Student: What is the starting design, and how does it sit on its target?

The target is a DUF4085 family protein from Streptococcus: MKLDMETKNEEWVEIFKDMIPRDNYKIKVLLTNLADEQEIRLIGEKNRFKFSCFCYDEARFFSRELYLSAILDKEMFKKFEKDNFQNVIYEVKNSQLVRKLEYTSYYDPGTLHSQHYIIITQDSVVEILVSANSDLSISQY

The starting design is a 91-residue minibinder: GREELRERLQEIVAKNDPDAISEVFELQNEADKDGNGAVSKEEAELFLEALEALVEKENEENPDSEAVVEQTPADPDTFRFEIVIRRKRRQ

Folding the sequences together gives this model.
């Protein structure tokens, strides 16, 4: 038993807060390897936004029901349900997914600095690990 | 039914629009009667076929990454699907 070892919990931080109006968003993902810029589109009834980055390490696509029932931490689910999923995108600090990628890709521990984002919408959830030398930006279209 | 689902999935695959995978997940949500992210074994065969076809196309067109369908049993007769896309490491 490693008694001094603490399991760090992921911390989810709202990003782009107040920049994305409430709407019934669907997600459309345009991740291609032929272009430098990758897009994740939010298509609402009244609003259209996109997230863009130039480099990512990994992306994961889930149906919303799969994510909420089997993937999302139950404490986080209660917070989102209480807030009626008001915010769409989060950055995950101390990401377990980044650590998993680090391990499976043979990086030294603590050296992979990918930025972990989670986008939760009406139909789908997208997780994306943006490479450390890239940024995730938002724009209307 | 099953035949209607097959036809809808085949149409999505044939079109192969940029949002085809999201359209398949919309159908998966409709098929998920228990709200647990899983579909029946009979439906799972249809969803797997569609997702594998879309992923194969993605990988043919995008050699710098690898997309994979991950299938997980939820119960003896139900299954869950996700898509994982990883960029290949440059060497």

Tutor: The binder's second strand pairs with a target strand, with Ile83, Ile85 and Arg87 making backbone hydrogen bonds to target Phe61, Ala59 and Asp57. Its second helix lies alongside, against target Phe61, Ser63 and Asp123, while loops reach target Lys28, Asn33 and Ser69. All structures and outcomes here come from computer prediction, with no laboratory measurement behind them. Each mutant is made from, and compared with, the best design so far, the incumbent.

Student: What does Ser65Ala do, in the binder's first strand?

Tutor: Predicted binding is unchanged, so the starting design stays. The serine only grazes target Asn33 and Tyr56, and alanine still grazes Tyr56, so there seems little to lose.

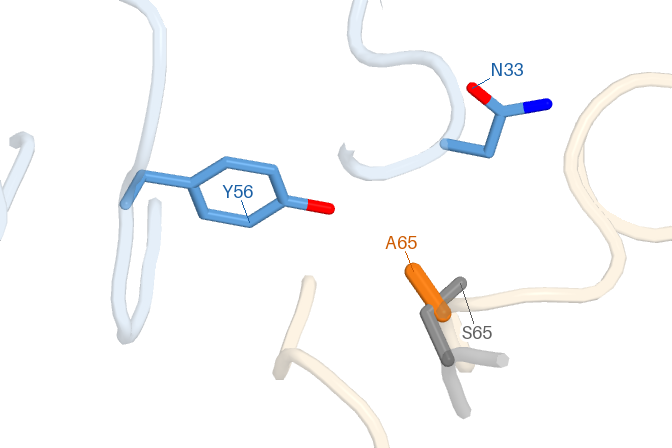
Ser65Ala beside target Asn33 and Tyr56, with the old side chain gray, the new one orange and target residues blue. The close-ups each come from a single predicted structure, whose polar contacts are dashed; the text goes by what most predictions agree on, which may be fewer bonds.

Student: What about Gly37Trp, Ile83Tyr and Arg86Asn together?

Tutor: Predicted affinity decreases sharply, and the mutant is dropped. Ile83 normally rests on target Phe61, Arg86 forms a salt bridge with target Glu58, and loop residue Gly37 lies near target Leu66. Bulky rings may crowd these sites, but the model finds no reliable placement for the mutant, and no single mutation can be blamed.

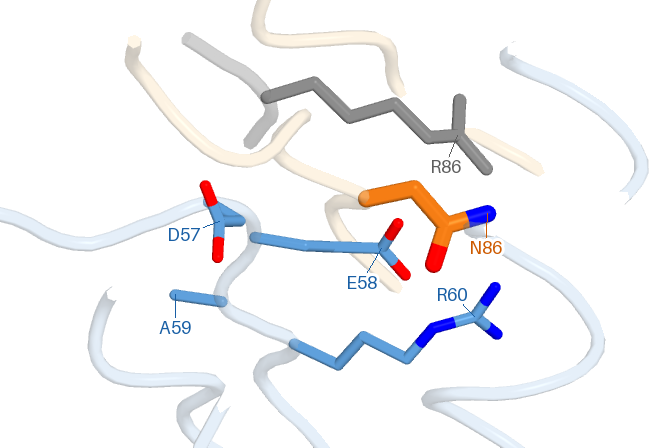
Arg86Asn laid onto the earlier pose, near target Asp57, Glu58, Ala59 and Arg60.

Student: And Asp19Glu, Ile83Val and Arg86Met?

Tutor: They leave predicted binding about the same and are not kept. Valine preserves the backbone pairing and packing with target Phe61. Methionine still lies against target Glu58, giving up the salt bridge but also the repulsion from target Arg60, which may even out. Glu19 loses the aspartate's salt bridge to target Lys28.

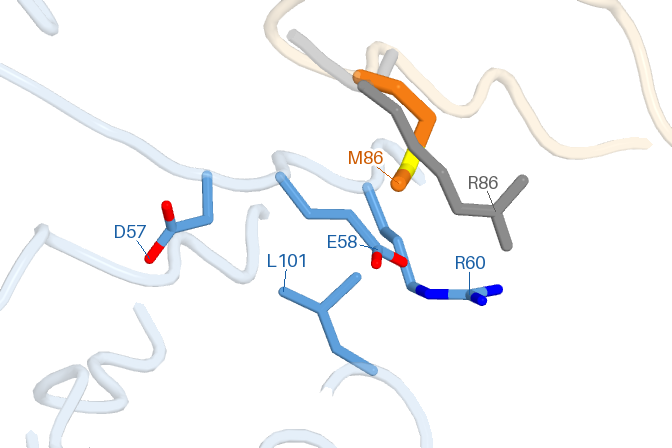
Arg86Met with target Asp57, Glu58, Arg60 and Leu101.

Student: How does Glu26Lys fare, in the second helix?

Tutor: It is predicted to improve binding and becomes the incumbent. The glutamate forms a salt bridge with target Lys26 but also presses against the negatively charged target Asp123. Lysine keeps that packing without the repulsion, which apparently outweighs the lost bridge. Elsewhere, binder Arg87 gains a salt bridge and Asp19 loses one.

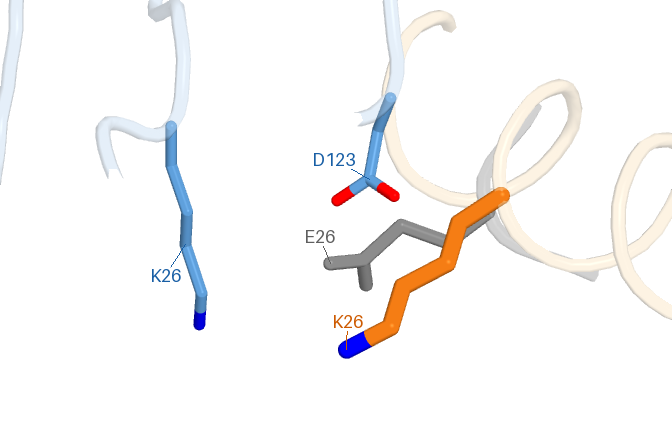
Glu26Lys between target Lys26 and Asp123.

Student: What happens with Pro63Asn and Glu82Tyr?

Tutor: This mutant is predicted to bind more tightly, and both mutations are carried forward. In the pairing strand, Glu82 already touches target Phe62, and tyrosine extends the contact to target Leu66. An aromatic ring plausibly suits that hydrophobic patch better than a charge. Loop position 63 loses its packing against target Asn33, and the two effects cannot be separated.

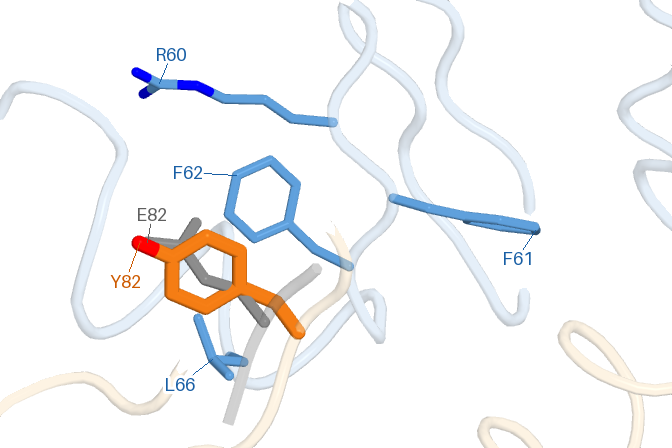
Glu82Tyr among target Arg60, Phe61, Phe62 and Leu66.

Student: What of Asn36Lys, in the loop after the second helix?

Tutor: Predicted binding is reduced, so Asn36 stays. Its backbone hydrogen-bonds to target Ser69, whereas the lysine makes no lasting contact. Since the bond comes from the backbone, the long, charged side chain may act by shifting the loop.

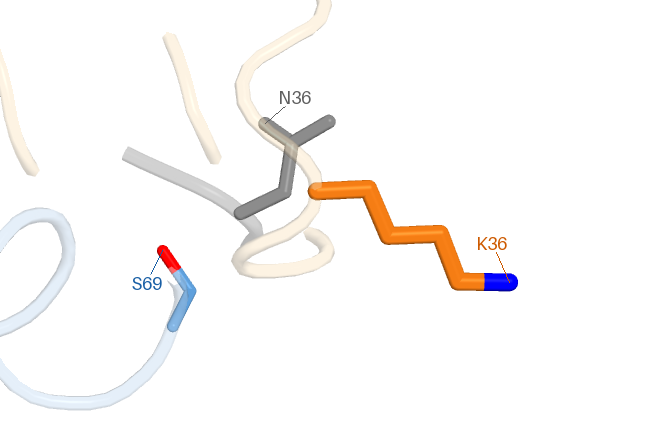
Asn36Lys near target Ser69.

Student: Suppose Lys26Arg is combined with Gly35Val?

Tutor: Predicted affinity holds level, and neither is adopted. Arginine forms a salt bridge with target Asp123 but comes close to the positive target Lys26, so attraction and repulsion may cancel. Val35 adds packing against target Glu65, with no net benefit for the pair.

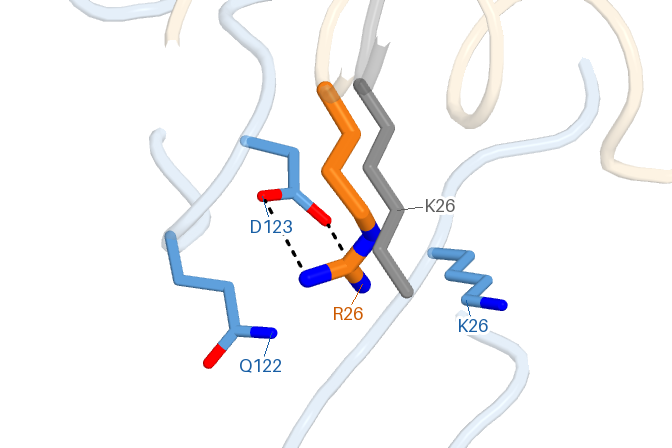
Lys26Arg with target Lys26, Gln122 and Asp123.

Student: How about Asn36Ser with Glu58Gln?

Tutor: The result is expected to be a stronger binder, and it takes over as incumbent. The small, polar serine retains the backbone bond to target Ser69. In the third helix, Glu58 hardly reaches target Leu31, but glutamine hydrogen-bonds to its backbone, perhaps because an amide can donate a bond where a carboxylate cannot. Binder Asn29 and Asn62 also gain hydrogen bonds, so the cause remains open.

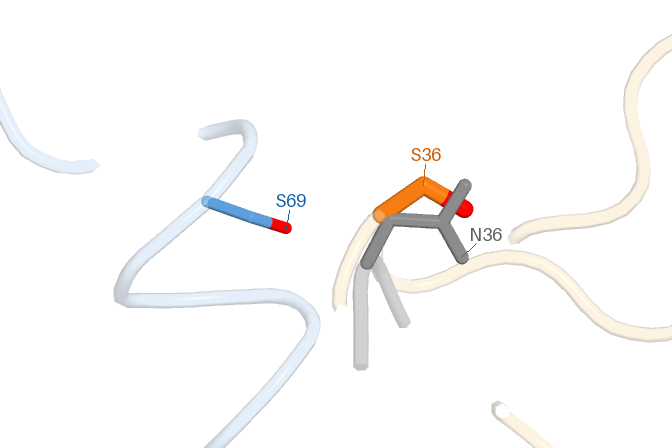
Asn36Ser beside target Ser69.

Student: What comes of Ser22His, Phe25Ala and Asn63Pro?

Tutor: Predicted affinity increases, and all three are kept, which restores the original proline. In the second helix, Ser22 only skims the target, while histidine packs against target Ile27, Val29 and Phe61 and hydrogen-bonds to target Ser124. A turn further on, alanine gives up the phenylalanine's contacts with target Phe61 and Ser63 but keeps Phe62. Shrinking one side chain may make room for the other, though neither is tested alone. Pro63 loses the hydrogen bonds that the asparagine has by now made with target Asn33.

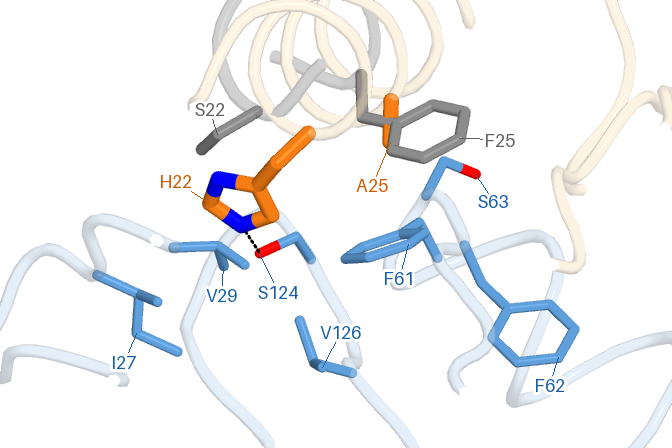
Ser22His and Phe25Ala, with the old binder laid onto the new pose, near target Ile27, Val29, Phe61, Phe62 and Ser124.

Student: And the loop mutations Pro18Phe, Asp19Tyr and Asp64Asn?

Tutor: Together they are predicted to impair binding, so the incumbent stands. Phe18 loses the proline's contact with target Leu30. Tyr19 spreads over target Lys28, Val29 and Leu30 but lacks the aspartate's hydrogen bond to the Val29 backbone. Asn64 settles against target Asn33. Binder His22 also leaves target Val29 and Phe61, suggesting that the larger rings displace the neighboring helix.

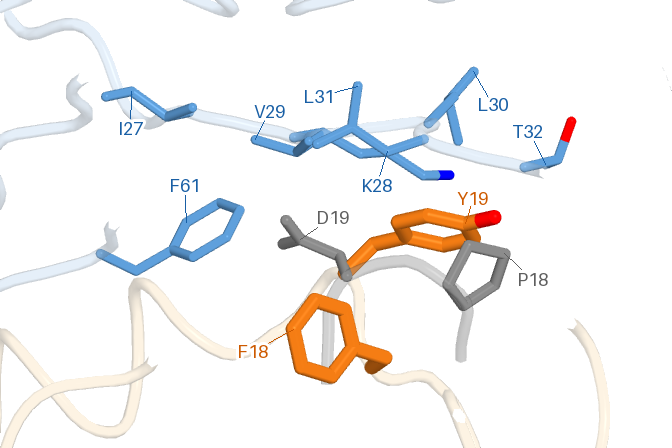
Asp19Tyr and Pro18Phe along target Lys28, Val29 and Leu30.

Student: What do Asp19Ala and Asn29Ser do?

Tutor: The mutant is predicted to bind more weakly and is set aside. Ala19 loses the bond to target Val29 and scarcely meets the surface. At the end of the second helix, Asn29 packs against target Ser63, Arg64 and Asp123 and hydrogen-bonds to the backbone of target Arg64 and Glu65. Serine manages only a bond to Glu65. Either loss could be responsible.

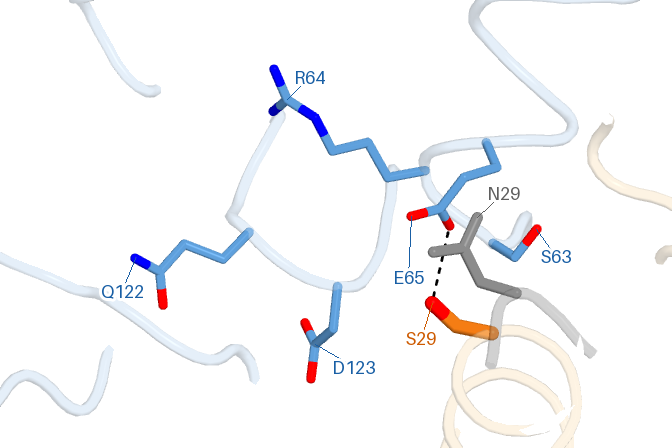
Asn29Ser near target Ser63, Arg64, Glu65 and Asp123.

Student: What about Val84Leu and Ile85His, in the pairing strand?

Tutor: Predicted binding is greatly reduced, and both are discarded. Val84 lies against target Glu58 and Arg60, and Ile85 against target Tyr56 and Phe61. Both are beta-branched, which favors strands, and histidine brings polarity to a hydrophobic site. Those reasons are tentative, because the model cannot place this mutant with confidence.

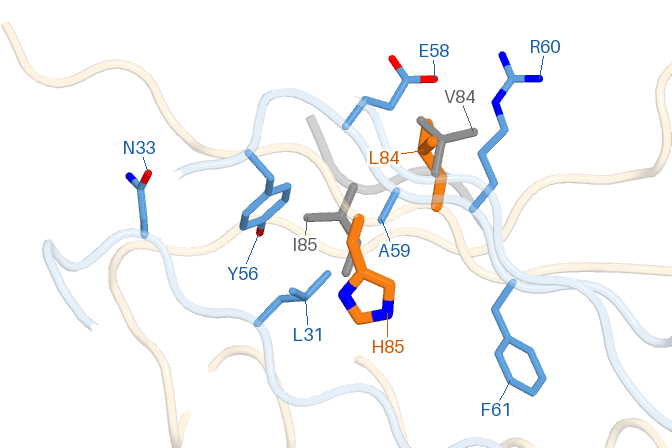
Ile85His and Val84Leu near target Tyr56, Glu58, Ala59, Arg60 and Phe61.

Student: And Asn29Ser by itself?

Tutor: Predicted affinity decreases, so Asn29 remains. Serine again trades the asparagine's packing and bonds to the target backbone for a bond to target Glu65, and binder Asp32 moves close to that like charge. The amide's extra reach seems to matter. This mutation could account for the earlier loss without any contribution from Asp19Ala.

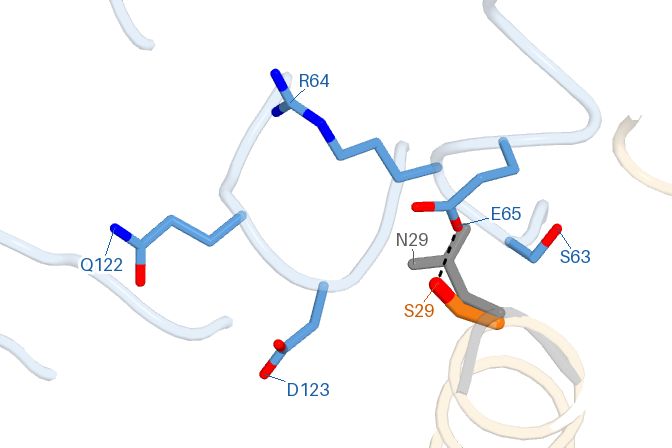
Asn29Ser on its own, with target Ser63, Arg64, Glu65 and Asp123.

Student: How do Ser65Thr and Tyr82Glu fare?

Tutor: This is expected to be a much weaker binder, and it is not retained. Thr65 swaps the serine's current hydrogen bond to target Asn33 for packing against target Leu34. Glu82 still touches target Phe62 and even forms a salt bridge with target Arg60. Both comparisons at position 82 favor the design with tyrosine, hinting that the ring is worth more than the bridge, although each includes another mutation.

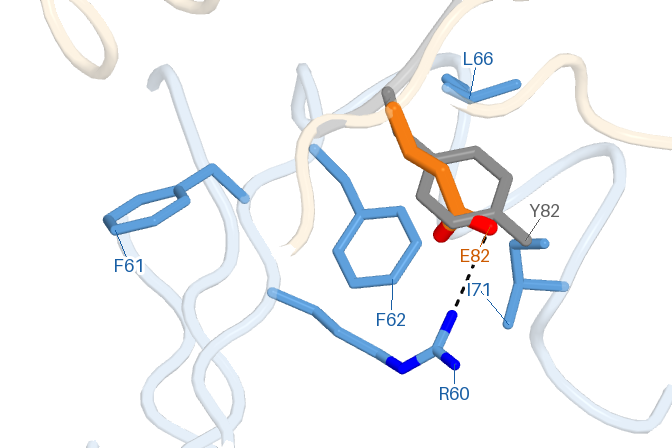
Tyr82Glu among target Arg60, Phe62, Leu66 and Ile71.

Student: What happens with Glu61Phe and Thr72Leu?

Tutor: There is no real change in predicted binding, and the incumbent stays. Glu61, in the third helix, is marginal to the interface, and phenylalanine finds no stable partner. Leu72 reaches from a loop onto target Leu66 and Ile71, which the threonine at most brushes. Contacts lost by binder Asp19 and His22 may offset that gain.

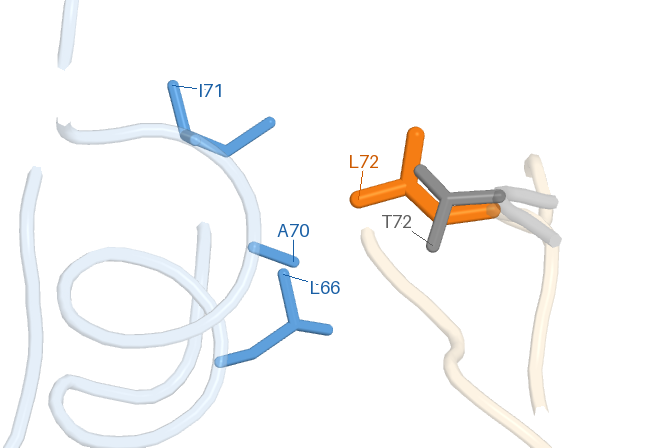
Thr72Leu near target Leu66, Ala70 and Ile71.

Student: And Ile21Ser with Ile83Trp?

Tutor: They are predicted to impair binding severely, so both isoleucines stay. These meet target Phe61 from the helix and the strand. Serine nearly loses that contact, while tryptophan keeps both packing and backbone pairing, and binder His22 comes off Phe61. The ring may need a close aliphatic fit, consistent with the earlier valine and tyrosine mutants at position 83, but none isolates that position.

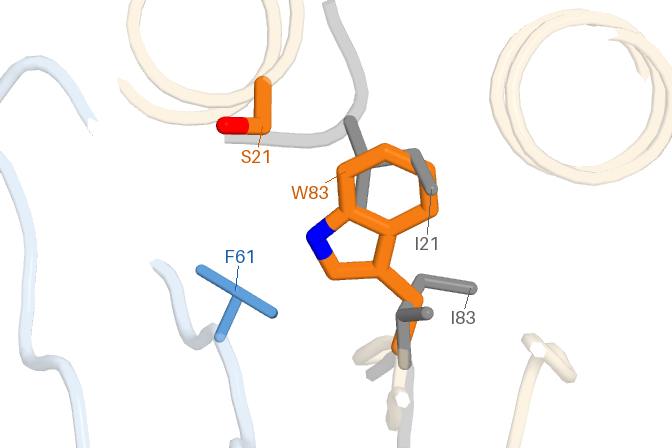
Ile83Trp and Ile21Ser around target Phe61.

Student: What do Glu61Gln and Asn62Asp give?

Tutor: Predicted binding is improved, making this the new incumbent. Gln61 stays peripheral, while Asp62 packs against target Thr32 and Asn33, which the asparagine by now only grazes. Farther away, binder Pro18 gains a backbone hydrogen bond with target Val29, and Asp19 turns from Val29 toward target Lys26. A small repositioning may be responsible, but the local contacts explain little.

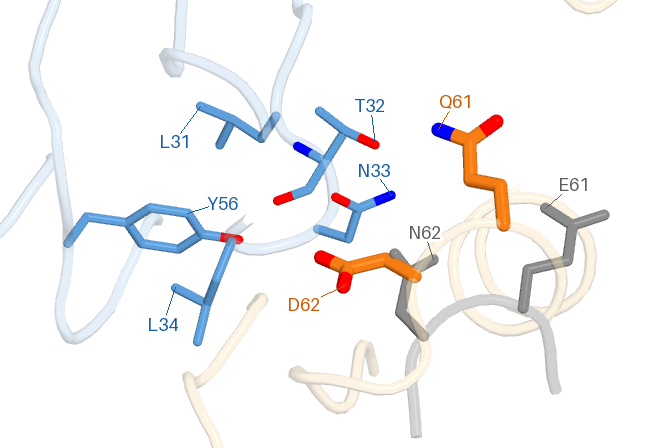
Asn62Asp and Glu61Gln beside target Leu31, Thr32, Asn33 and Leu34.

Student: What about Arg80Val, Val84Ala and Arg86Glu?

Tutor: Predicted affinity decreases steeply, and none is carried forward. In the incumbent, Arg80 lies on target Leu66 and Ala70, Val84 on target Glu58 and Arg60, and Arg86 forms a salt bridge with target Glu58. Shorter side chains would cover less, and Glu86 would face a like charge. With no trustworthy pose for the mutant, that remains conjecture.

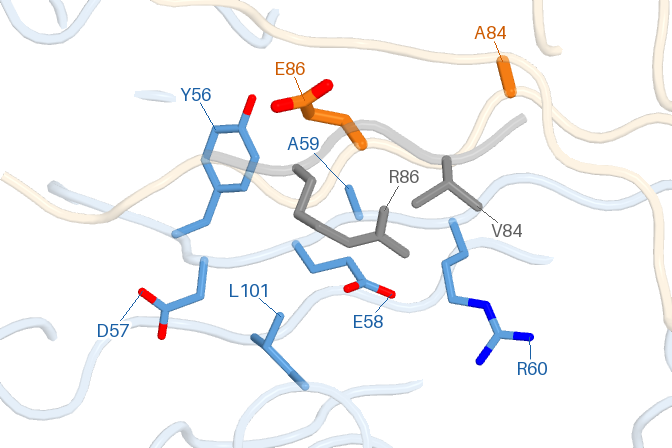
Arg86Glu and Val84Ala laid onto the earlier pose, near target Glu58, Arg60 and Leu101.

Student: And Asp19Ser?

Tutor: It is predicted to bind far more weakly, so Asp19 stays. The aspartate now forms a salt bridge with target Lys26, whereas serine just rests against target Lys28. Binder Pro18 also loses its backbone bond with target Val29, and His22 its contact with target Lys26. The charge probably helps position this loop in the present design, although earlier designs lose Asp19's bridge to Lys28 without a predicted penalty.

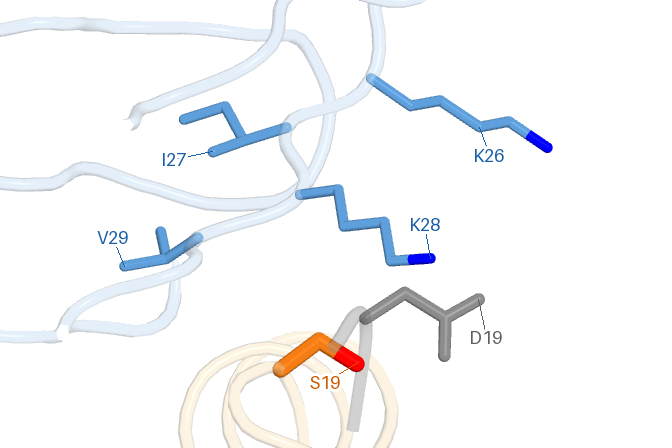
Asp19Ser along target Lys26, Ile27, Lys28 and Val29.

Student: Which design is best overall?

Tutor: The one that adds Glu61Gln and Asn62Asp to the accumulated Ser22His, Phe25Ala, Glu26Lys, Asn36Ser, Glu58Gln and Glu82Tyr. It is predicted to bind much more tightly than the start, with a confidently modelled interface.

Its sequence is: GREELRERLQEIVAKNDPDAIHEVAKLQNEADKDGSGAVSKEEAELFLEALEALVEKQNEQDPDSEAVVEQTPADPDTFRFYIVIRRKRRQ

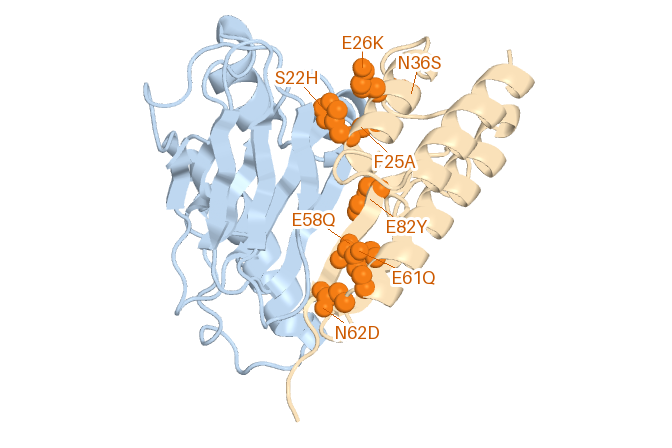
The whole final complex, with the target pale blue, the binder pale orange and side chains that differ from the start as orange spheres.

Student: So what does this target want from a binder?

Tutor: The predictions favor a strand paired with target Asp57 to Phe61, with beta-branched hydrophobic residues at binder positions 83 to 85. Ile21, Ile83 and Ile85 gather around target Phe61, and Tyr82 covers target Phe62. Arg86 complements target Glu58, though a mutant with methionine there holds level.

On the helix, they favor His22 together with a small Ala25, lysine or arginine at 26 beside target Asp123, and Asn29 reaching the target backbone near Glu65. In the loops, they favor Asp19 near target Lys26 and a small polar residue at 36 by target Ser69. Gln58 and Asp62 accompany gains along target Leu31 to Asn33.

The clearest things to avoid are serine at 19 or 29, glutamate at 26 and lysine at 36, each supported by a single-mutation comparison. Evidence from combined mutations also argues against large aromatics at 18, 19 or 83, glutamate at 82 or 86, and polar replacements for Ile21 or Ile85.